Designing a minibinder against a bacterial carbohydrate-binding protein

The target is a bacterial carbohydrate-binding protein, or possibly one domain of it.

Target sequence: MKKRVIGDIETLIPGKEETWLDLDALASVEISSENPDRPIEAALMPGFNQGWQAGGPGEQIIRLLFAQAQNIRCVQLEFSESALARTQEYVLRMSQDNGASFRDMVRQQWNFSPTGATMESEMHVVDMPGVTTIELTITPDIGNPQAVATLDKMRVSELFPI

Starting binder: GDYEFEITPFKVNGKNVIRIRSKEKIDFDYFNLLFGEEEGYVPNPKPRQEADGTEYRIIDLIFDADVSEERREEVLDETLEIIEEVIEKQNQ

The predicted pose of the binder on its target:
Amino acid sequence: MKKRVIGDIETLIPGKEETWLDLDALASVEISSENPDRPIEAALMPGFNQGWQAGGPGEQIIRLLFAQAQNIRCVQLEFSESALARTQEYVLRMSQDNGASFRDMVRQQWNFSPTGATMESEMHVVDMPGVTTIELTITPDIGNPQAVATLDKMRVSELFPI
Amino acid sequence: GDYEFEITPFKVNGKNVIRIRSKEKIDFDYFNLLFGEEEGYVPNPKPRQEADGTEYRIIDLIFDADVSEERREEVLDETLEIIEEVIEKQNQ
């Protein structure tokens, strides 16, 4: 059996120092839905007690639209679920042409369980210049179309920070 | 055979996690059967696809806060043995 401990891998260490974009200043947002008490701003900006929640069940789409193209290093995503067992899947996609075409950056699943796995925290390194649009598609439970999506945090960092 | 696993420890909300990442296909149903149910930690097996189309199989070991580093290393070693058994059997 071979085993390797990977010491300087930025993509696997949450909390690595990044230059976070001010999304409130730089982007507009399109969403498929929201619970009015848990709006999308709760996932994109500090100062909220709870993150975003979808307005209804099933697959959700969150798009960040940059007025000017941004050079992006990382996307940080955080999710929580403490009440239900469910398997979430999401796809992170990026466009350099105002949404005319997208590239899949990552497709990832996470298994929530109330007794063990109540949080997901990920730092996805994308290293992409000239990004006009970020799209996050969330399937809150691949096995139950009645599940409701949440997102606690989405942060985007600058490639080539000053 | 010899397999390469990428091992990364980290923390989420005060819990220690050990991430095992492999390019080898891992039958997660068979893994879960052999792993069983344990107190103090849970496995979280899942696929991940990168931008270049590379598919990984990830198994996160999520530990309760009171599980010692020594015990976490023992669990990691045991888990890697289970993963190797799964891969070898699925290749028969």

All structures and binding outcomes here are computed predictions, and none has been measured.

1. Is the D77W variant predicted to strengthen or weaken binding to the target? Result: It is predicted to weaken binding greatly, so the starting binder remains the working design. Binder Asp77, in the second helix, has no steady contact with the target. With tryptophan there, the binder can no longer be placed with confidence. Trading a small charged side chain for a bulky ring may disturb its surroundings, but no lost contact explains the drop.

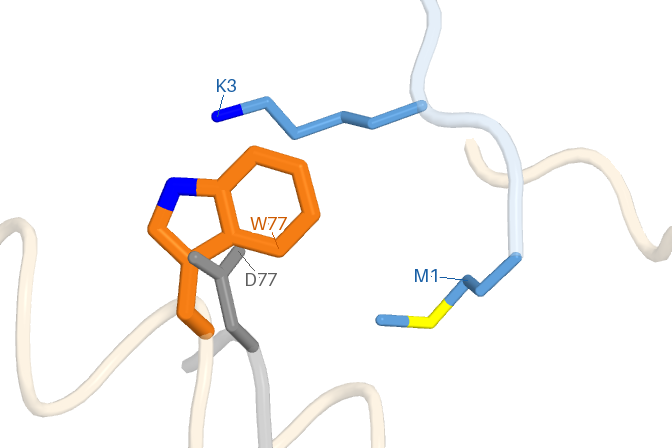
D77W is shown with target Met1 and Lys3, with the old side chain in gray, the new one in orange and target residues in blue. Here and below, any dashes link polar atoms that lie close in one sampled model; the text counts only contacts that most of the models share.

2. In the computational model, does R48T tighten or loosen the complex? Result: It loosens the modelled complex sharply and is dropped. Binder Arg48, in the third strand, lies against target Val106 and hydrogen-bonds to Gln108 and His124. Threonine keeps only the bond to Gln108, probably because it is too short to reach the rest. Elsewhere, binder Lys15 loses its hydrogen bond to the backbone of target Gly116, and binder Ile62 leaves target Ala117.

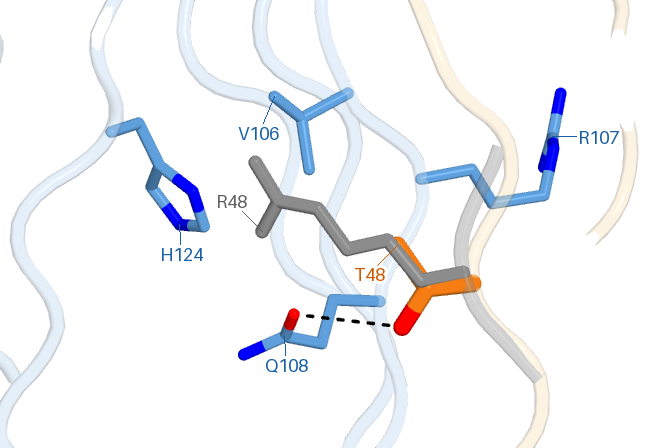
R48T is shown with target Val106, Arg107, Gln108 and His124.

3. Is the variant with N13A and I62A expected to lose affinity? Result: Yes, much of the predicted affinity is lost, and neither edit is kept. Binder Asn13, in a loop, rests on target Met119, while binder Ile62, in the fourth strand, meets target Trp110 and Ala117. With alanine at both positions, no reliable binding arrangement emerges. The shorter side chains plausibly give up useful packing, though their effects cannot be separated.

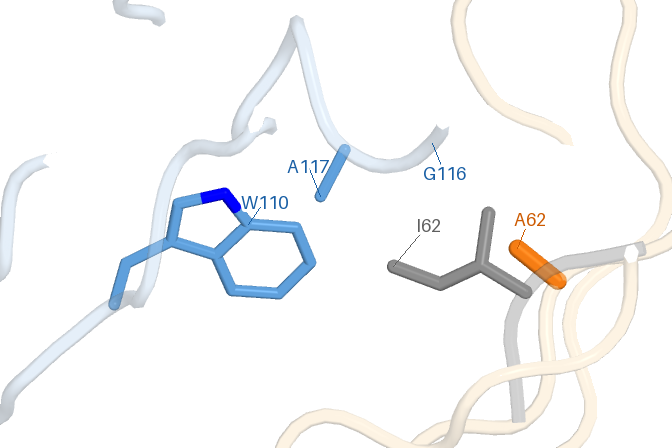
I62A is shown with target Trp110, Gly116 and Ala117, with the variant laid onto the earlier design's pose.

4. Are E6A and L80M together predicted to strengthen or weaken binding? Result: They are predicted to weaken it severely, and both are dropped. Neither binder Glu6, in the first strand, nor Leu80, in the second helix, steadily touches the target in the working design, yet the variant's placement becomes uncertain. The contacts do not explain this.

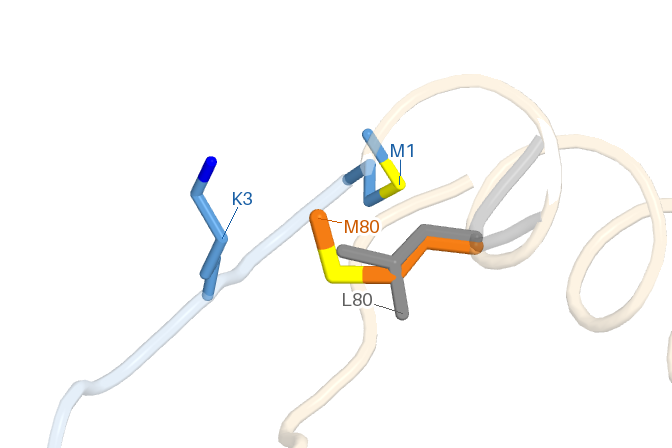
L80M is shown with target Met1 and Lys3, with the variant laid onto the earlier design's pose.

5. In the model, does V12A tighten or loosen the complex? Result: It tightens the modelled complex and joins the working design. Binder Val12, in the first strand, sits against target Met119 and Ser121, whereas alanine makes no steady contact. Binder Lys15 and Ile62 also lose their respective contacts with target Gly116 and Ala117, and binder Asp60 comes near the like-charged target Glu122. These changes do not account for the gain, although a smaller side chain might let the neighbouring loop settle more easily.

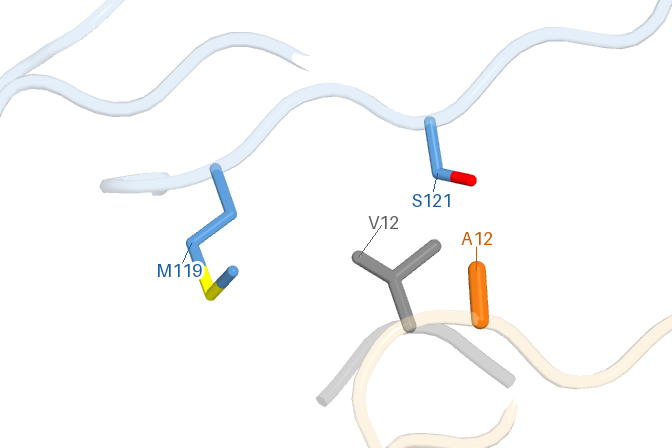
V12A is shown with target Met119 and Ser121.

6. Is the N13D variant expected to lose affinity? Result: Yes, predicted affinity falls steeply, and the edit is dropped. Binder Asn13 leans on target Met119, but with aspartate the model finds no dependable way to dock the binder. The two side chains are similar in size, so the new negative charge is the likely cause, perhaps through repulsion from target Glu78 and Glu120.

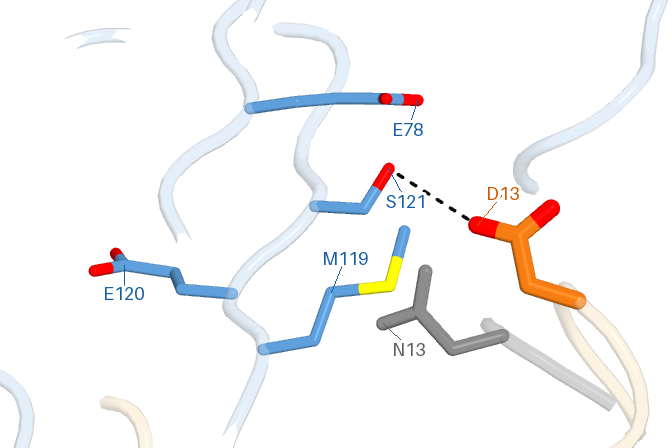
N13D is shown with target Glu78, Met119, Glu120 and Ser121.

7. Are N13I and E50M together predicted to strengthen or weaken binding? Result: They are predicted to weaken it greatly, and neither is kept. Beforehand, binder Asn13 contacts target Met119, and binder Glu50, in the third strand, only grazes target Met105. Afterwards, the binder's position is uncertain. Isoleucine branches close to the backbone and may fit the loop poorly, but either edit could be responsible.

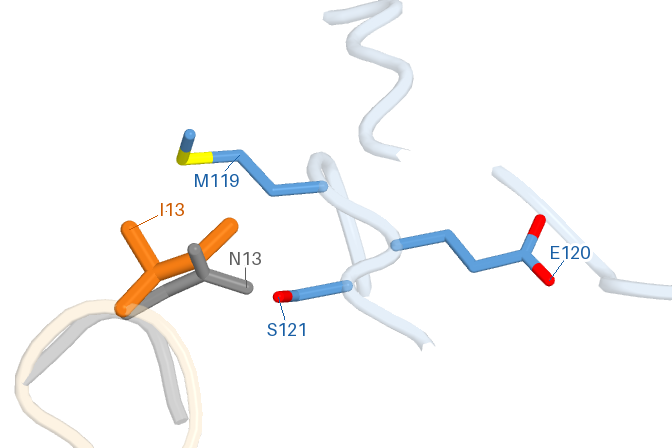
N13I is shown with target Met119, Glu120 and Ser121, with the variant laid onto the earlier design's pose.

8. In the model, do R19H and P47V tighten or loosen the complex? Result: They loosen the modelled complex substantially and are dropped. Binder Arg19, in the second strand, forms a salt bridge with target Glu122 that the shorter, mostly neutral histidine does not keep. In the third strand, binder Pro47 rests on target Gln109, and valine replaces this contact with a hydrogen bond between backbones. Binder Phe10 gains packing with target Leu12 and binder Lys46 pairs with target Glu122, but binder Asn44 loses its hold on target Asn111. The losses apparently outweigh the gains, though neither edit is tested alone.

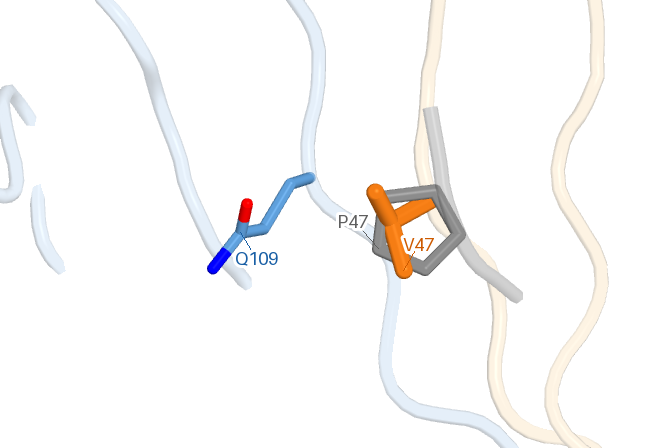
P47V is shown with target Gln109.

9. Is the R48Y variant expected to lose affinity? Result: Yes, the predicted loss is large, so binder Arg48 stays. Tyrosine lies against target Val106 and Gln108 but lacks arginine's hydrogen bonds to Gln108 and His124. Together with step 2, this suggests that the position needs both reach and a flexible, hydrogen-bonding tip, possibly with a positive charge.

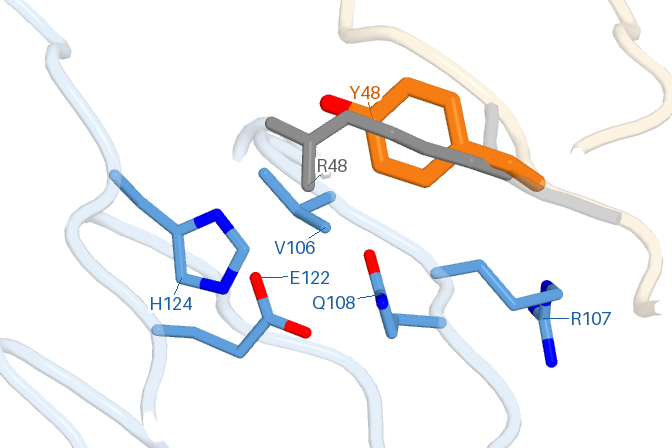
R48Y is shown with target Val106, Arg107, Gln108, Glu122 and His124.

10. Is D60E predicted to strengthen or weaken binding? Result: It is predicted to weaken binding sharply and is dropped. Binder Asp60, in the fourth strand, already lies near the negative charge of target Glu122. With glutamate, the complex has no well-defined arrangement. The longer side chain may bring the like charges closer still.

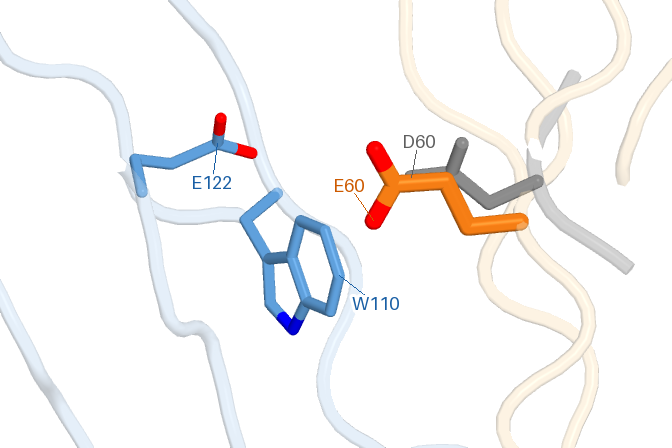
D60E is shown with target Trp110 and Glu122.

11. In the model, do N13M and P47K tighten or loosen the complex? Result: They tighten the modelled complex, and both enter the working design. Where binder Asn13 touches only target Met119, the longer, flexible methionine also reaches Glu78 and Ser121. Binder Lys47 exchanges proline's packing against target Gln109 for a hydrogen bond between backbones. Valine makes that bond too in step 8, which suggests a role for the backbone NH that proline lacks. Binder Lys15 now meets target Met119, and binder Asn44 trades its packing with target Trp110 and hydrogen bonds to Asn111 for contacts with Ala117 and Glu120. This step alone cannot divide the credit.

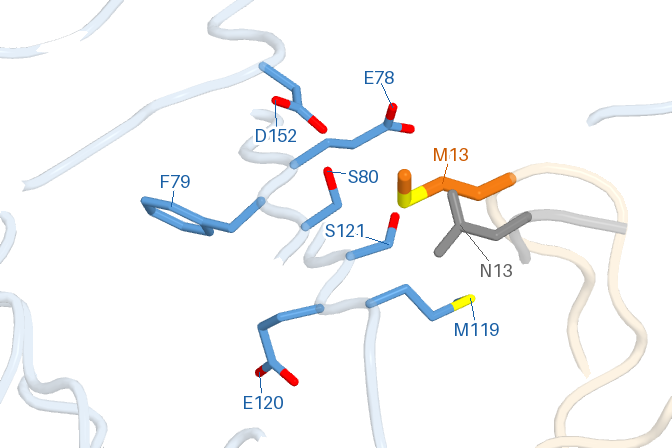
N13M is shown with target residues including Glu78, Met119 and Ser121.

12. Is the V17R variant expected to lose affinity? Result: No, predicted affinity is roughly preserved, but the edit is not carried forward. Neither valine nor arginine at this position in the binder's second strand steadily contacts the target, which may be why such different side chains are tolerated.

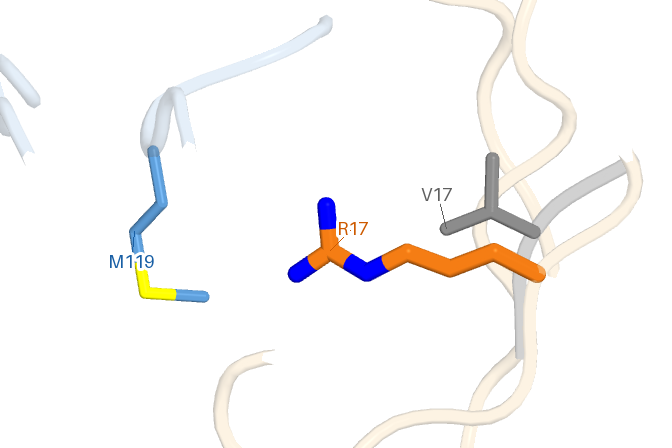
V17R is shown with target Met119.

13. Is R19K predicted to strengthen or weaken binding? Result: It is predicted to strengthen binding and joins the working design. Binder Lys19 keeps the salt bridge to target Glu122 with a more compact charged tip. Binder Asn44 regains target Trp110 and hydrogen-bonds to the backbone of Met119, and binder Lys46 settles against target Glu120, while binder Met13 leaves target Ser121. The benefit may come from letting neighbours fit better while preserving the charge pair.

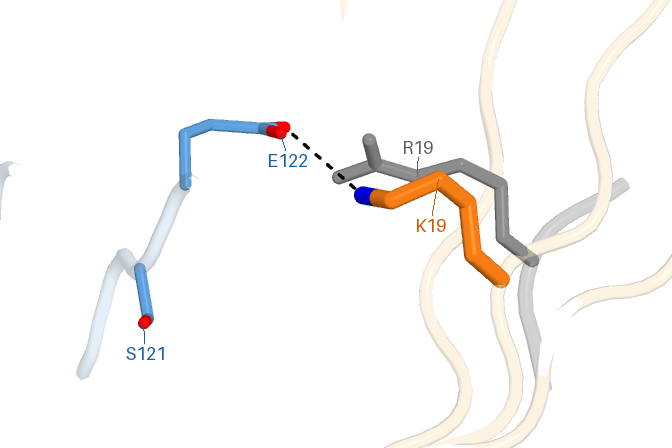
R19K is shown with target Ser121 and Glu122.

14. In the model, does Y3L tighten or loosen the complex? Result: Neither; modelled binding is about the same, and the working design keeps Tyr3. This residue in the binder's first strand forms a backbone hydrogen bond with target Lys3, which leucine only brushes. That bond therefore seems to add little by itself.

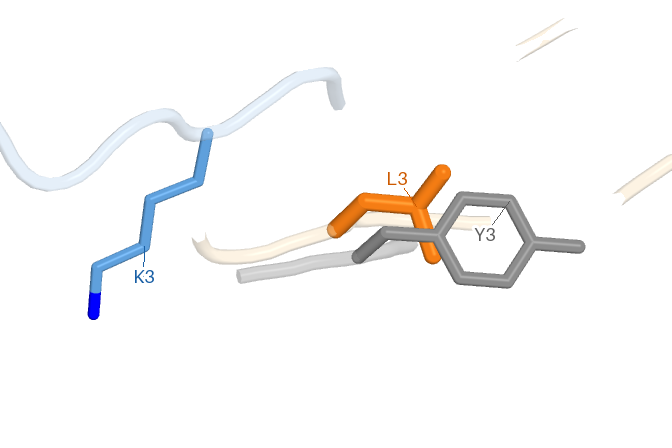
Y3L is shown with target Lys3.

15. Is the M13N variant expected to lose affinity? Result: Yes, predicted affinity drops greatly, so binder Met13 stays. Methionine lies against target Glu78 and Met119, while asparagine hardly reaches Met119. Binder Lys15 loses target Met119, and binder Asn44 loses its hydrogen bonds to target Met119 and Glu120. New contacts from binder Pro45, Lys47 and Arg48 to target Asn111, Gln109 and His124, respectively, do not compensate. This reversal isolates position 13 and shows that methionine matters in this design, probably through its longer nonpolar reach.

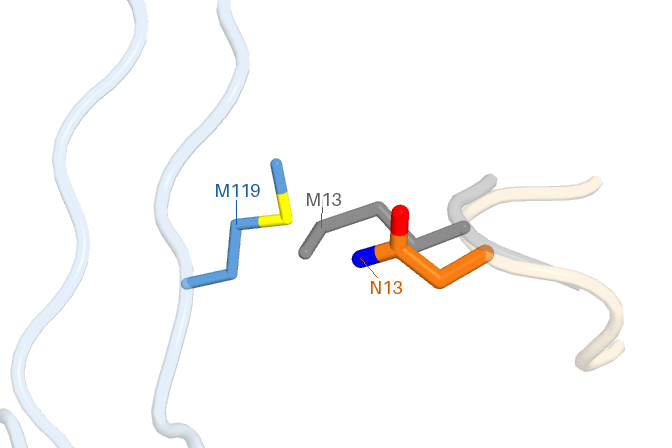
M13N is shown with target Met119, with the old binder laid onto the new pose.

16. Are M13N and V42G together predicted to strengthen or weaken binding? Result: They are predicted to weaken it greatly, and neither is kept. Binder Asn13 retains target Met119 but not Glu78, and glycine removes the contact between binder Val42, in the third strand, and target Gly116. Binder Lys15 again loses target Met119, binder Lys46 loses its bond to the backbone of target Ser121, and binder Arg48 trades a salt bridge with target Glu122 for a hydrogen bond to His124. Since M13N is already damaging alone, the cost of V42G is unclear.

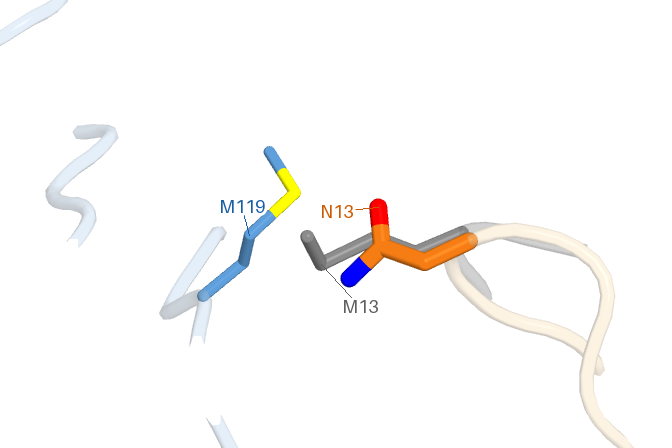
M13N is shown with target Met119, with the old binder laid onto the double variant's pose.

The best design overall comes from step 13. It carries V12A, N13M, R19K and P47K, and is predicted to bind far better than the start, with a confidently modelled interface.

Final binder: GDYEFEITPFKAMGKNVIKIRSKEKIDFDYFNLLFGEEEGYVPNPKKRQEADGTEYRIIDLIFDADVSEERREEVLDETLEIIEEVIEKQNQ

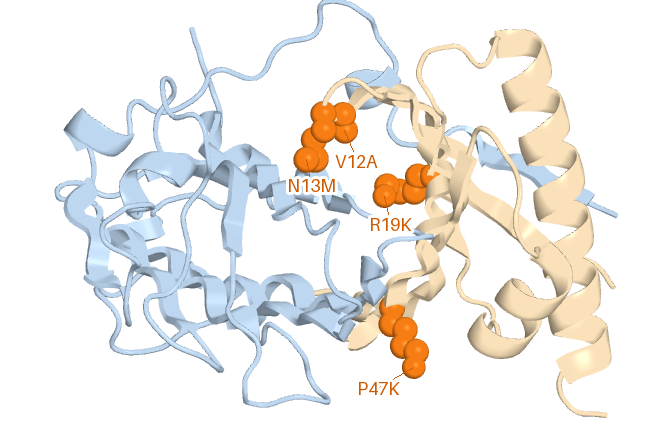
The whole final complex is shown with the target in pale blue, the binder in pale orange and the side chains that differ from the start as orange spheres.

The predictions favor a binder that pairs its backbone with the target's strands. Binder Lys47, Gln49 and Ala51 bond to target Gln109, Arg107 and Met105, so position 47 probably suits a residue other than proline. In the final model, binder Tyr3, Phe5 and Ile7 also run alongside target Lys3, Val5 and Gly7. Nearby, binder Asp77 and Leu80 meet target Arg4, and binder Glu84 pairs with target Lys2.

Among side chains, the predictions favor flexible methionine at binder position 13, against target Glu78 and Met119, and small alanine at position 12. The target's acidic Glu120 and Glu122 are met by positive charges on the binder: Lys19, which is preferred to arginine, Lys46, and Arg48, which also reaches target Val106 and Gln108. Polar Asn44 and nonpolar Val42 and Ile62 fill out this face of the binder, though none is tested alone.

The predictions argue against aspartate or a return to asparagine at binder position 13, threonine or tyrosine at 48, glutamate at 60 and tryptophan at 77. Histidine at 19 and alanine at 62 also call for caution, although each appears only alongside another edit.